# Fitting a minibinder to PF0123

The site on UPF0146 protein PF0123, from *Pyrococcus furiosus*, poses a problem of mixed chemistry. Exposed hydrophobic side chains lie among lysines, glutamates and an arginine, so a binder must cover the greasy surface while leaving those charges paired or in water.

Target sequence: MEALAELIKRKVPNEGLIIEVGVGFYLKVAKKLKEYGFNVVVVDINQEAVKNAIKERIPGFVDDVFNPNLKIYLKARAIYSIRPNPEIMMALLTLAKKVKVPLYIVPLSGDVPPREMKLINYKGISVYVWEP

Starting minibinder, 93 residues: NEREVRLEVSEGATMTLILEPTGSAWVEYDSKETGIRIYLEITTSGNVLYSVFDLANGDEIVAAGMDESDAENPEVLRVIALARALRAKLLAQ

This is the structural model for those sequences.
């Protein structure tokens, strides 16, 4: 999964704000992006996931992707999400279009992302990308 | 090669600032008297991101913001101002 961080580094300007939506308790990609020099913020509806990230020195916000606080995303250069369910994938695309920010999704096995997203196979992972 | 500074802001209140080589800073502040903990990042470009935890209520997140204008709590504003001053001092060294 760290290959997602490499792909984002190749496509997004360094020092930009990158936002992970639905971070859960898996911080390896966010940590790798911070190592690359990005400003990384995580978002989850589960307060415990956000607290976990903050205790690892990753800033984060509790927010509902279905009713998002758009201020969080206004300066973002990319949004990514790892293994979102289908309803969250649709909400992510709606969000990305509204704030005009590129979106990177690694779907759950067997899930099909929205048709507007382009598949990139990168170092053994399938990454779906939407760009404004 | 991060640099760490720890200080007692007042009795029962401590702040730790970690300055990264990039110039970003991570700040942790605790006050036993008001029962809050503040986590704060000052980005390399100087933007502030903060979260306020209520230590008396299961460490619940009770406030958060993306700059000073989001903060209504005077204690949060004071911590942000101190963190900015300390970061500026360390960057000048």
């Amino acid at each position: 999964m760290e290959a997602l961080a490499e792909l984002i580094k190749r496509k997004v300007p360094n020092e930009g704000l990158i936002i992970e939506v639905g971070v859960g308790f898996y911080l390896k990609v966010a940590k790798k992006l911070k190592e690359y020099g990005f400003n990384v913020v995580v978002v989850d509806i589960n307060q415990e996931a956000v607290k976990n990230a903050i205790k690892e020195r990753i800033p984060g916000f509790v927010d509902d992707v279905f009713n998002p606080n758009l201020k969080i995303y206004l300066k973002a250069r990319a949004i990514y999400s790892i293994r979102p369910n289908p309803e969250i994938m649709m909400a992510l695309l709606t969000l990305a279009k509204k704030v005009k920010v590129p979106l990177y999704i690694v779907p759950l096995s067997g899930d099909v992302p929205p048709r507007e997203m382009k598949l990139i196979n990168y170092k053994g992972i399938s990454v779906y990308v939407w760009e404004p | 090669n991060e640099r760490e500074v720890r200080l007692e802001v007042s009795e029962g209140a401590t702040m730790t600032l970690i300055l990264e080589p990039t110039g970003s800073a991570w700040v942790e502040y605790d006050s036993k008297e008001t029962g809050i903990r503040i986590y704060l990042e000052i980005t390399t470009s100087g933007n502030v991101l903060y979260s306020v935890f209520d230590l008396a209520n299961g460490d619940e997140i009770v406030a958060a913001g993306m700059d000073e204008s989001d903060a209504e709590n005077p204690e949060v504003l004071r911590v942000i101002a101190l963190a900015r001053a300390l970061r500026a001092k360390l960057l000048a060294q």

All structures and outcomes here are computed predictions rather than measurements, and real binding may differ. Each step mutates the parent, meaning the best design so far, and is compared with it. Residues belong to the binder unless marked as the target's.

## W26->F/T44->S

Q: What comes of two size reductions, W26->F in strand 3 and T44->S in a loop?

A: The variant ranks lower and is dropped. W26 covers target I54, R57, I58 and P59, whereas phenylalanine reaches only target R57. T44 merely grazes target N39, so the smaller ring is the likelier cause, though the two mutations are not separated.

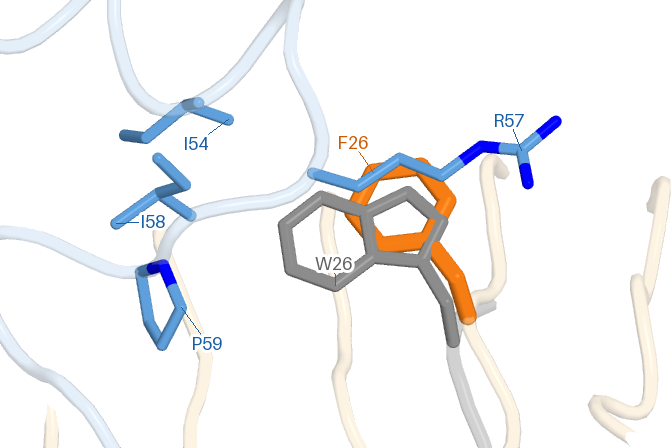
W26->F, with the old side chain gray, the new one orange, and target I54, R57, I58 and P59 blue. These views use one predicted model apiece and draw its polar contacts as dashes; only those that persist from model to model count as bonds in the text.

## T43->H/D59->W

Q: How do T43->H in strand 4 and D59->W in strand 6 fare?

A: Predicted binding is unchanged, and the parent stays. H43 hydrogen-bonds to the backbone of target G37, F38 and N39, while W59 lies against target K51 and K55. Losses elsewhere, including the salt bridge from D70 to target K71, may cancel these gains.

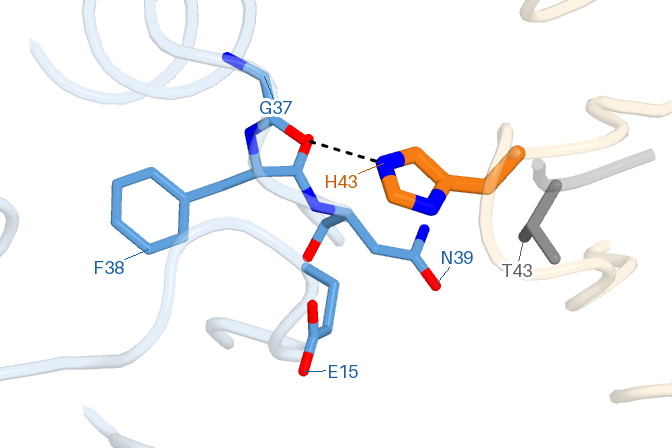
T43->H beside target E15, G37, F38 and N39.

## M66->L

Q: What does M66->L, a hydrophobic swap in a loop, do?

A: It reduces predicted binding, so methionine stays. Both side chains touch target F61, K71 and I72, leaving no clear local explanation. Branched leucine may shift the fit, since L49 loses target F61 and I61 loses target K51.

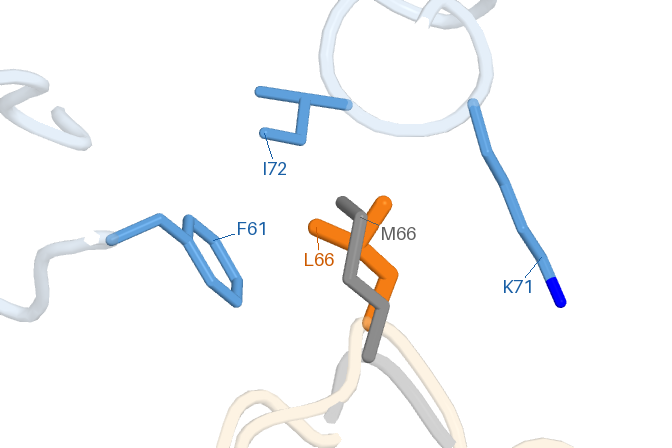
M66->L with target F61, K71 and I72.

## D59->Q/G65->T

Q: How does strand 6 respond to D59->Q/G65->T?

A: The design ranks far lower and is discarded. It can no longer be placed reliably on the target, so its contacts are unknown. In the parent, D59 makes a backbone hydrogen bond with target K51, and G65 brushes target F61. Threonine may need room that glycine does not, but either mutation could be responsible.

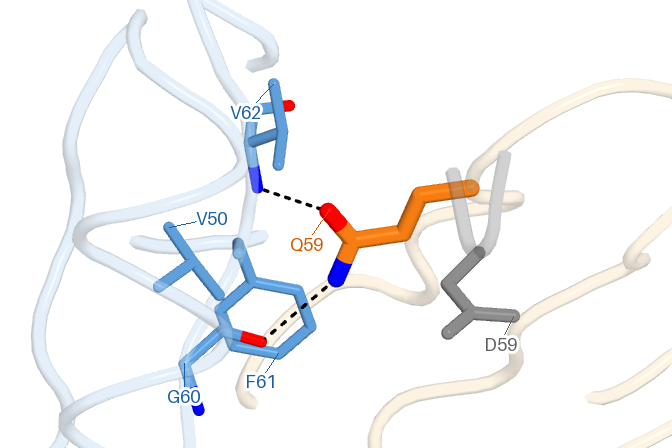
D59->Q, with the parent overlaid on the variant's pose, and target V50, G60, F61 and V62.

## L49->M/G58->D

Q: What follows from L49->M in strand 5 and G58->D in a loop?

A: Predicted binding is improved, and both mutations enter the parent. The longer, flexible methionine keeps leucine's contacts with target P59 and F61 and extends to target V41. D58 preserves the backbone hydrogen bond with target K51, while neighboring D59 gains a salt bridge to target K55. Wider hydrophobic coverage and charge pairing may both contribute.

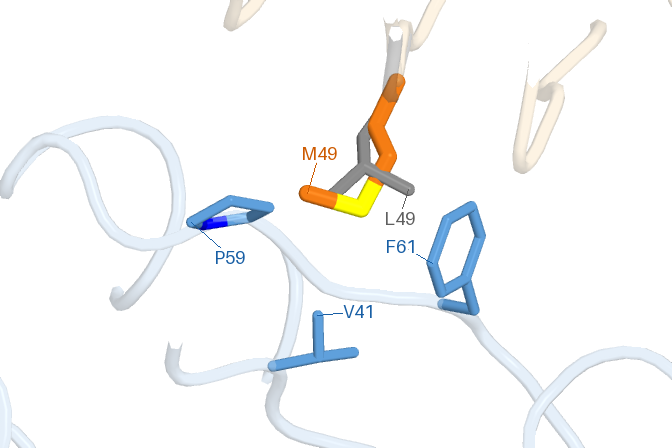
L49->M among target V41, P59 and F61.

## F53->I

Q: What happens when F53->I puts an aliphatic side chain in strand 5?

A: The variant ranks lower, and phenylalanine is kept. Its ring rests against target K51 and I54, whereas isoleucine makes no lasting contact. M49 also loses target F61. Hydrophobic character alone seems insufficient here without the ring's reach.

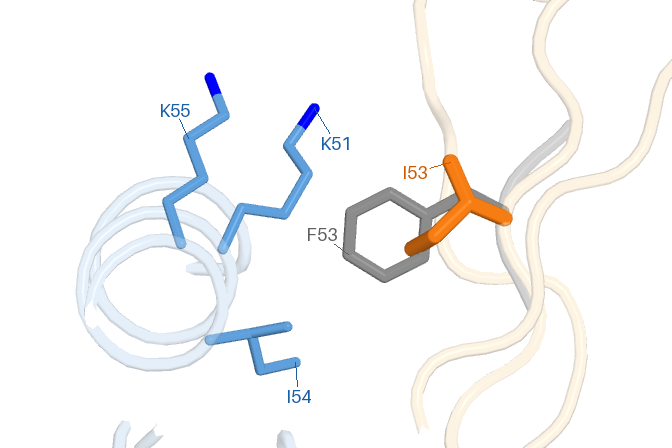
F53->I near target K51, I54 and K55.

## E20->D

Q: What is the effect of E20->D, which shortens an acid in strand 2?

A: The rank is about the same, so the parent stands. Glutamate only skims target R57, and aspartate has no stable partner. A few contacts lapse elsewhere, but the acid itself apparently has little to lose.

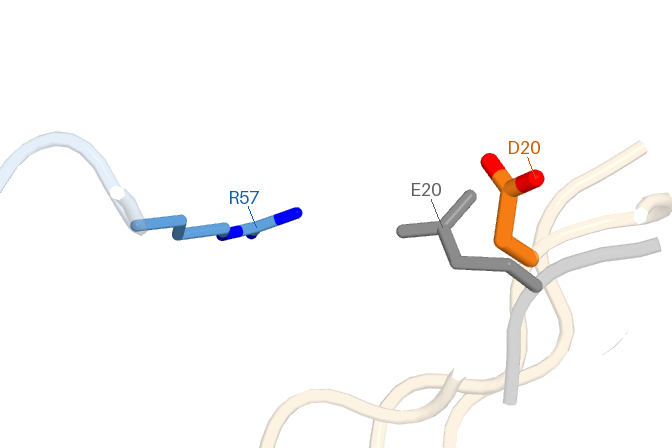
E20->D and target R57.

## Y39->T

Q: Where does Y39->T, in strand 4, leave the design?

A: It ranks slightly higher and becomes the parent. Threonine touches target I54 as tyrosine does, so this contact needs no ring. No added contact explains the small gain, although β-branched threonine generally suits a strand.

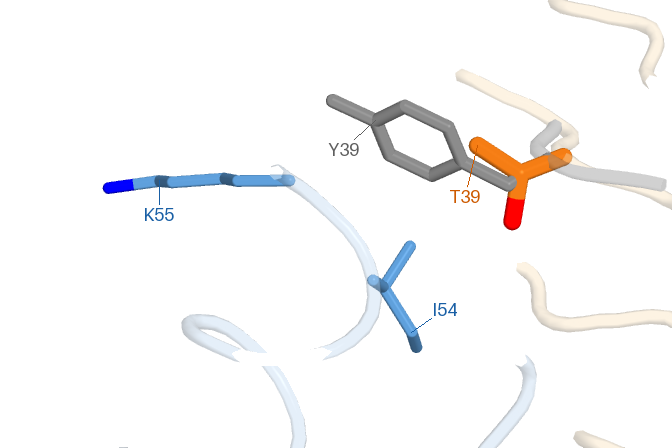
Y39->T beside target I54 and K55.

## W26->F/M49->Y

Q: What do W26->F in strand 3 and M49->Y in strand 5 do together?

A: Predicted binding is reduced, and neither is kept. F26 again holds only target R57, and Y49 touches target V41 and F61 but misses target P59. Both positions thus release the same proline. The repeated loss of coverage casts suspicion on W26->F without isolating it.

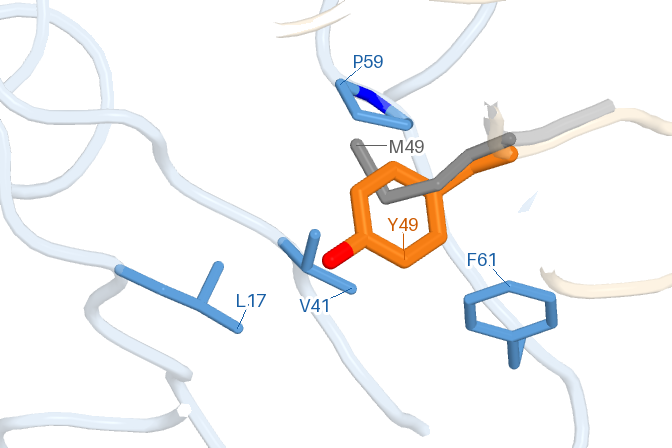
M49->Y with target L17, V41, P59 and F61.

## E20->W/S69->Y

Q: How do two added aromatics fare, E20->W in strand 2 and S69->Y in a loop?

A: The pair ranks lower and is set aside. W20 only grazes target R57, as glutamate does, and Y69 loses serine's faint touch on target K71. Neither ring finds a surface to cover. Salt bridges from E2 to target R57 and from D67 to target K71 also disappear, which may explain the decline.

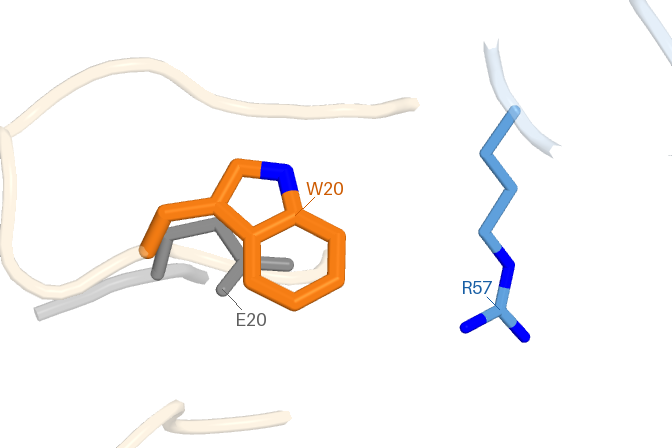
E20->W near target R57.

## M49->W

Q: What does the bulk of M49->W do in strand 5?

A: It leaves predicted binding unchanged, and M49 remains. Tryptophan keeps target V41, P59 and F61 and adds target L17, while D67 loses its salt bridge to target K71. The patch appears to accept a large ring without rewarding it.

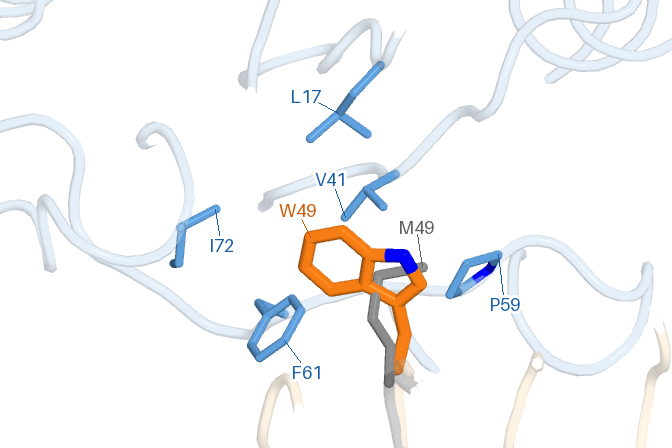
M49->W among target L17, V41, P59, F61 and I72.

## E60->D

Q: How does E60->D, in strand 6, compare with the parent?

A: The two rank about level, so E60 stays. Aspartate replaces glancing contacts with target Q47 and K51 by a hydrogen bond to that glutamine. Such a bond may be worth little where water is an equally good partner.

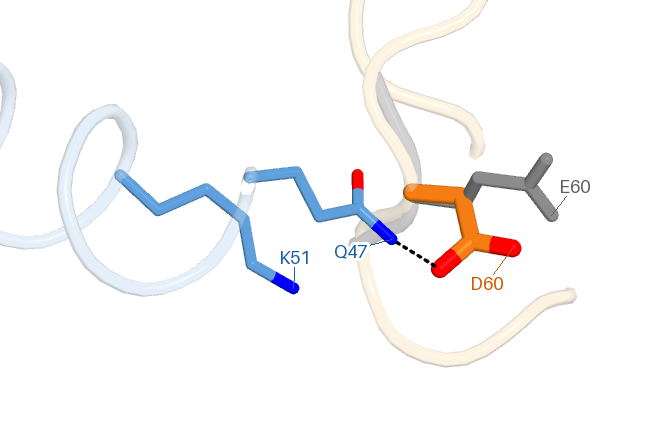
E60->D with target Q47 and K51.

## E20->R/M66->P

Q: What results from E20->R in strand 2 with M66->P in a loop?

A: This design ranks higher, and both mutations are carried forward. Proline touches target F61, K71 and I72, whereas methionine in this parent misses the lysine, and its ring may also stiffen the loop. R20 sits near target K34, normally an unfavorable pairing of like charges. Elsewhere, T44 gains contact with target E15 and hydrogen bonds to target N39. The benefit may therefore be partly indirect, and neither mutation can claim it alone.

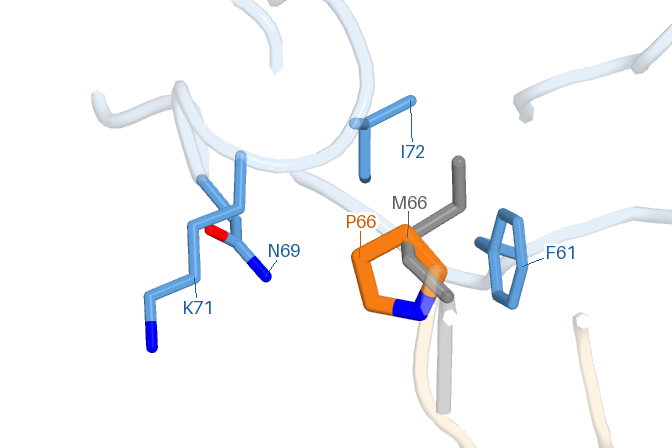
M66->P beside target F61, N69, K71 and I72.

## E2->V/E60->N

Q: What if two acids are removed, by E2->V in a loop and E60->N in strand 6?

A: Predicted binding holds steady, and the parent is retained. V2 gives up a marginal contact with target R57. N60 hydrogen-bonds to target Q47, as aspartate does at this position, again with no evident benefit.

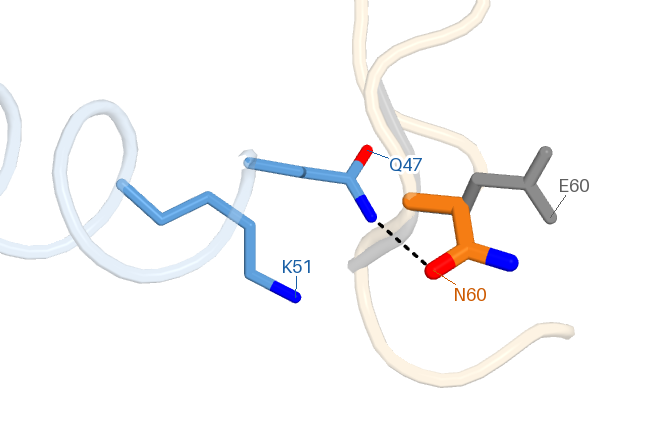
E60->N near target Q47 and K51.

## T22->N/I36->V

Q: How does the design take T22->N in a loop and I36->V in strand 4?

A: Its rank hardly moves, and neither mutation is adopted. N22 turns a light touch on target G37 into a hydrogen bond to its backbone, perhaps too exposed to matter. Position 36 has no consistent target contact with either side chain.

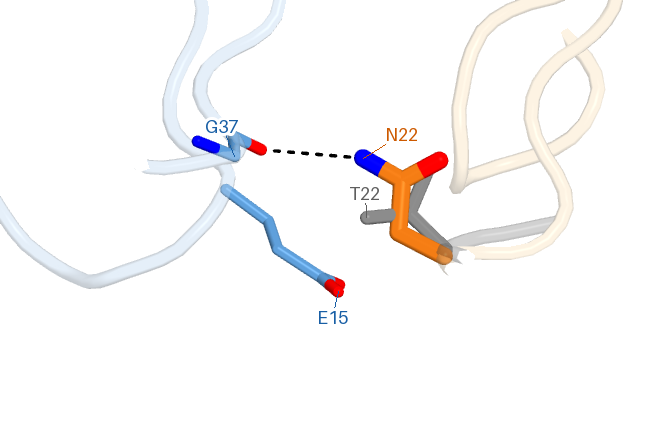
T22->N with target E15 and G37.

## I18->V

Q: What does trimming one carbon in strand 2, with I18->V, do?

A: Predicted binding is unchanged, and isoleucine stays. Valine largely withdraws from target R57, while R20 gains a hydrogen bond to that residue's backbone. Either the lost packing is minor or the new bond offsets it.

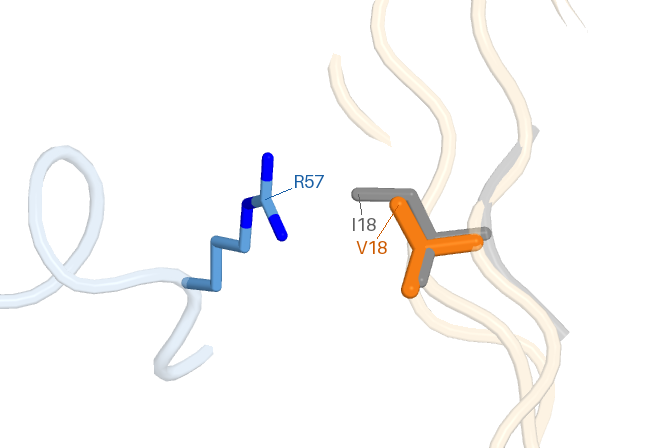
I18->V beside target R57.

## E2->Y/R20->W

Q: What comes of trading charges for rings, with E2->Y in a loop and R20->W in strand 2?

A: The variant ranks lower and is not kept. Y2 finds no stable partner, and W20 only brushes target R57. The like-charge pairing with target K34 is gone, but so is the salt bridge from E41 to that lysine. T44 also loses target E15 and its backbone hydrogen bond with target N39. These losses plausibly outweigh any relief.

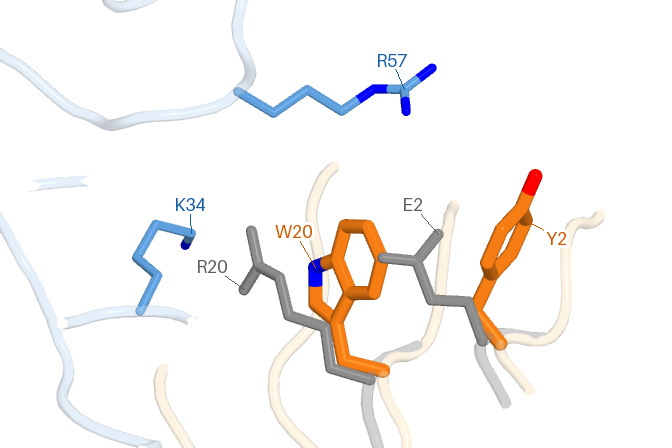
R20->W and E2->Y with target K34 and R57.

## T44->K/M49->P

Q: How do T44->K in a loop and M49->P in strand 5 affect the design?

A: It ranks about the same, leaving the parent in place. K44 exchanges threonine's hydrogen bonds to target N39 for a salt bridge with target E15. P49 keeps target P59 and F61 but loses target V41. Proline usually disturbs a strand, so the new salt bridge may be masking a cost.

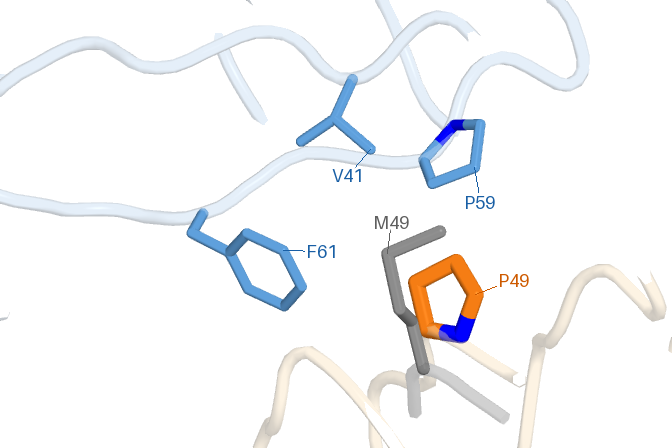
M49->P among target V41, P59 and F61.

## What this target wants from a binder

The best design overall carries E20->R/Y39->T/L49->M/G58->D/M66->P. It ranks far higher than the start, and its interface is predicted with confidence.

Final sequence: NEREVRLEVSEGATMTLILRPTGSAWVEYDSKETGIRITLEITTSGNVMYSVFDLANDDEIVAAGPDESDAENPEVLRVIALARALRAKLLAQ

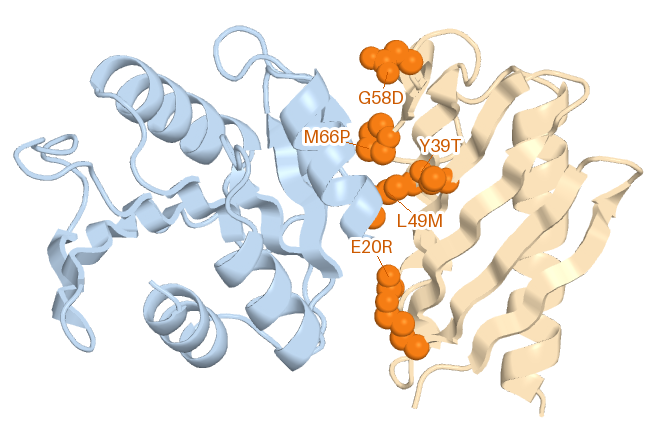
The final complex, with the target pale blue, the binder pale orange and side chains that differ from the start as orange spheres.

The predictions favor broad hydrophobic coverage of target I54, P59 and F61. Aromatic reach appears important at W26, which spans target I54, R57, I58 and P59, and at F53, against target K51 and I54. Position 49 seems to accept nonpolar side chains of varied size that touch both target P59 and F61. Threonine suffices at 39. Proline at 66 is favored in combination with R20, whereas leucine there ranks below methionine.

Around this center, the top-ranked model pairs E41 with target K34 and D70 with target K71. Backbone hydrogen bonds link T44 to target N39, D58 and D59 to target K51, and I61 to target Q47. Further hydrogen bonds from positions 22, 43 and 60 bring no predicted gain in the variants tried.

The predictions argue against replacing the ring of F53 with isoleucine. On the less direct evidence of paired mutations, they also disfavor shrinking W26, placing tryptophan at 20 and, most strongly, combining glutamine at 59 with threonine at 65.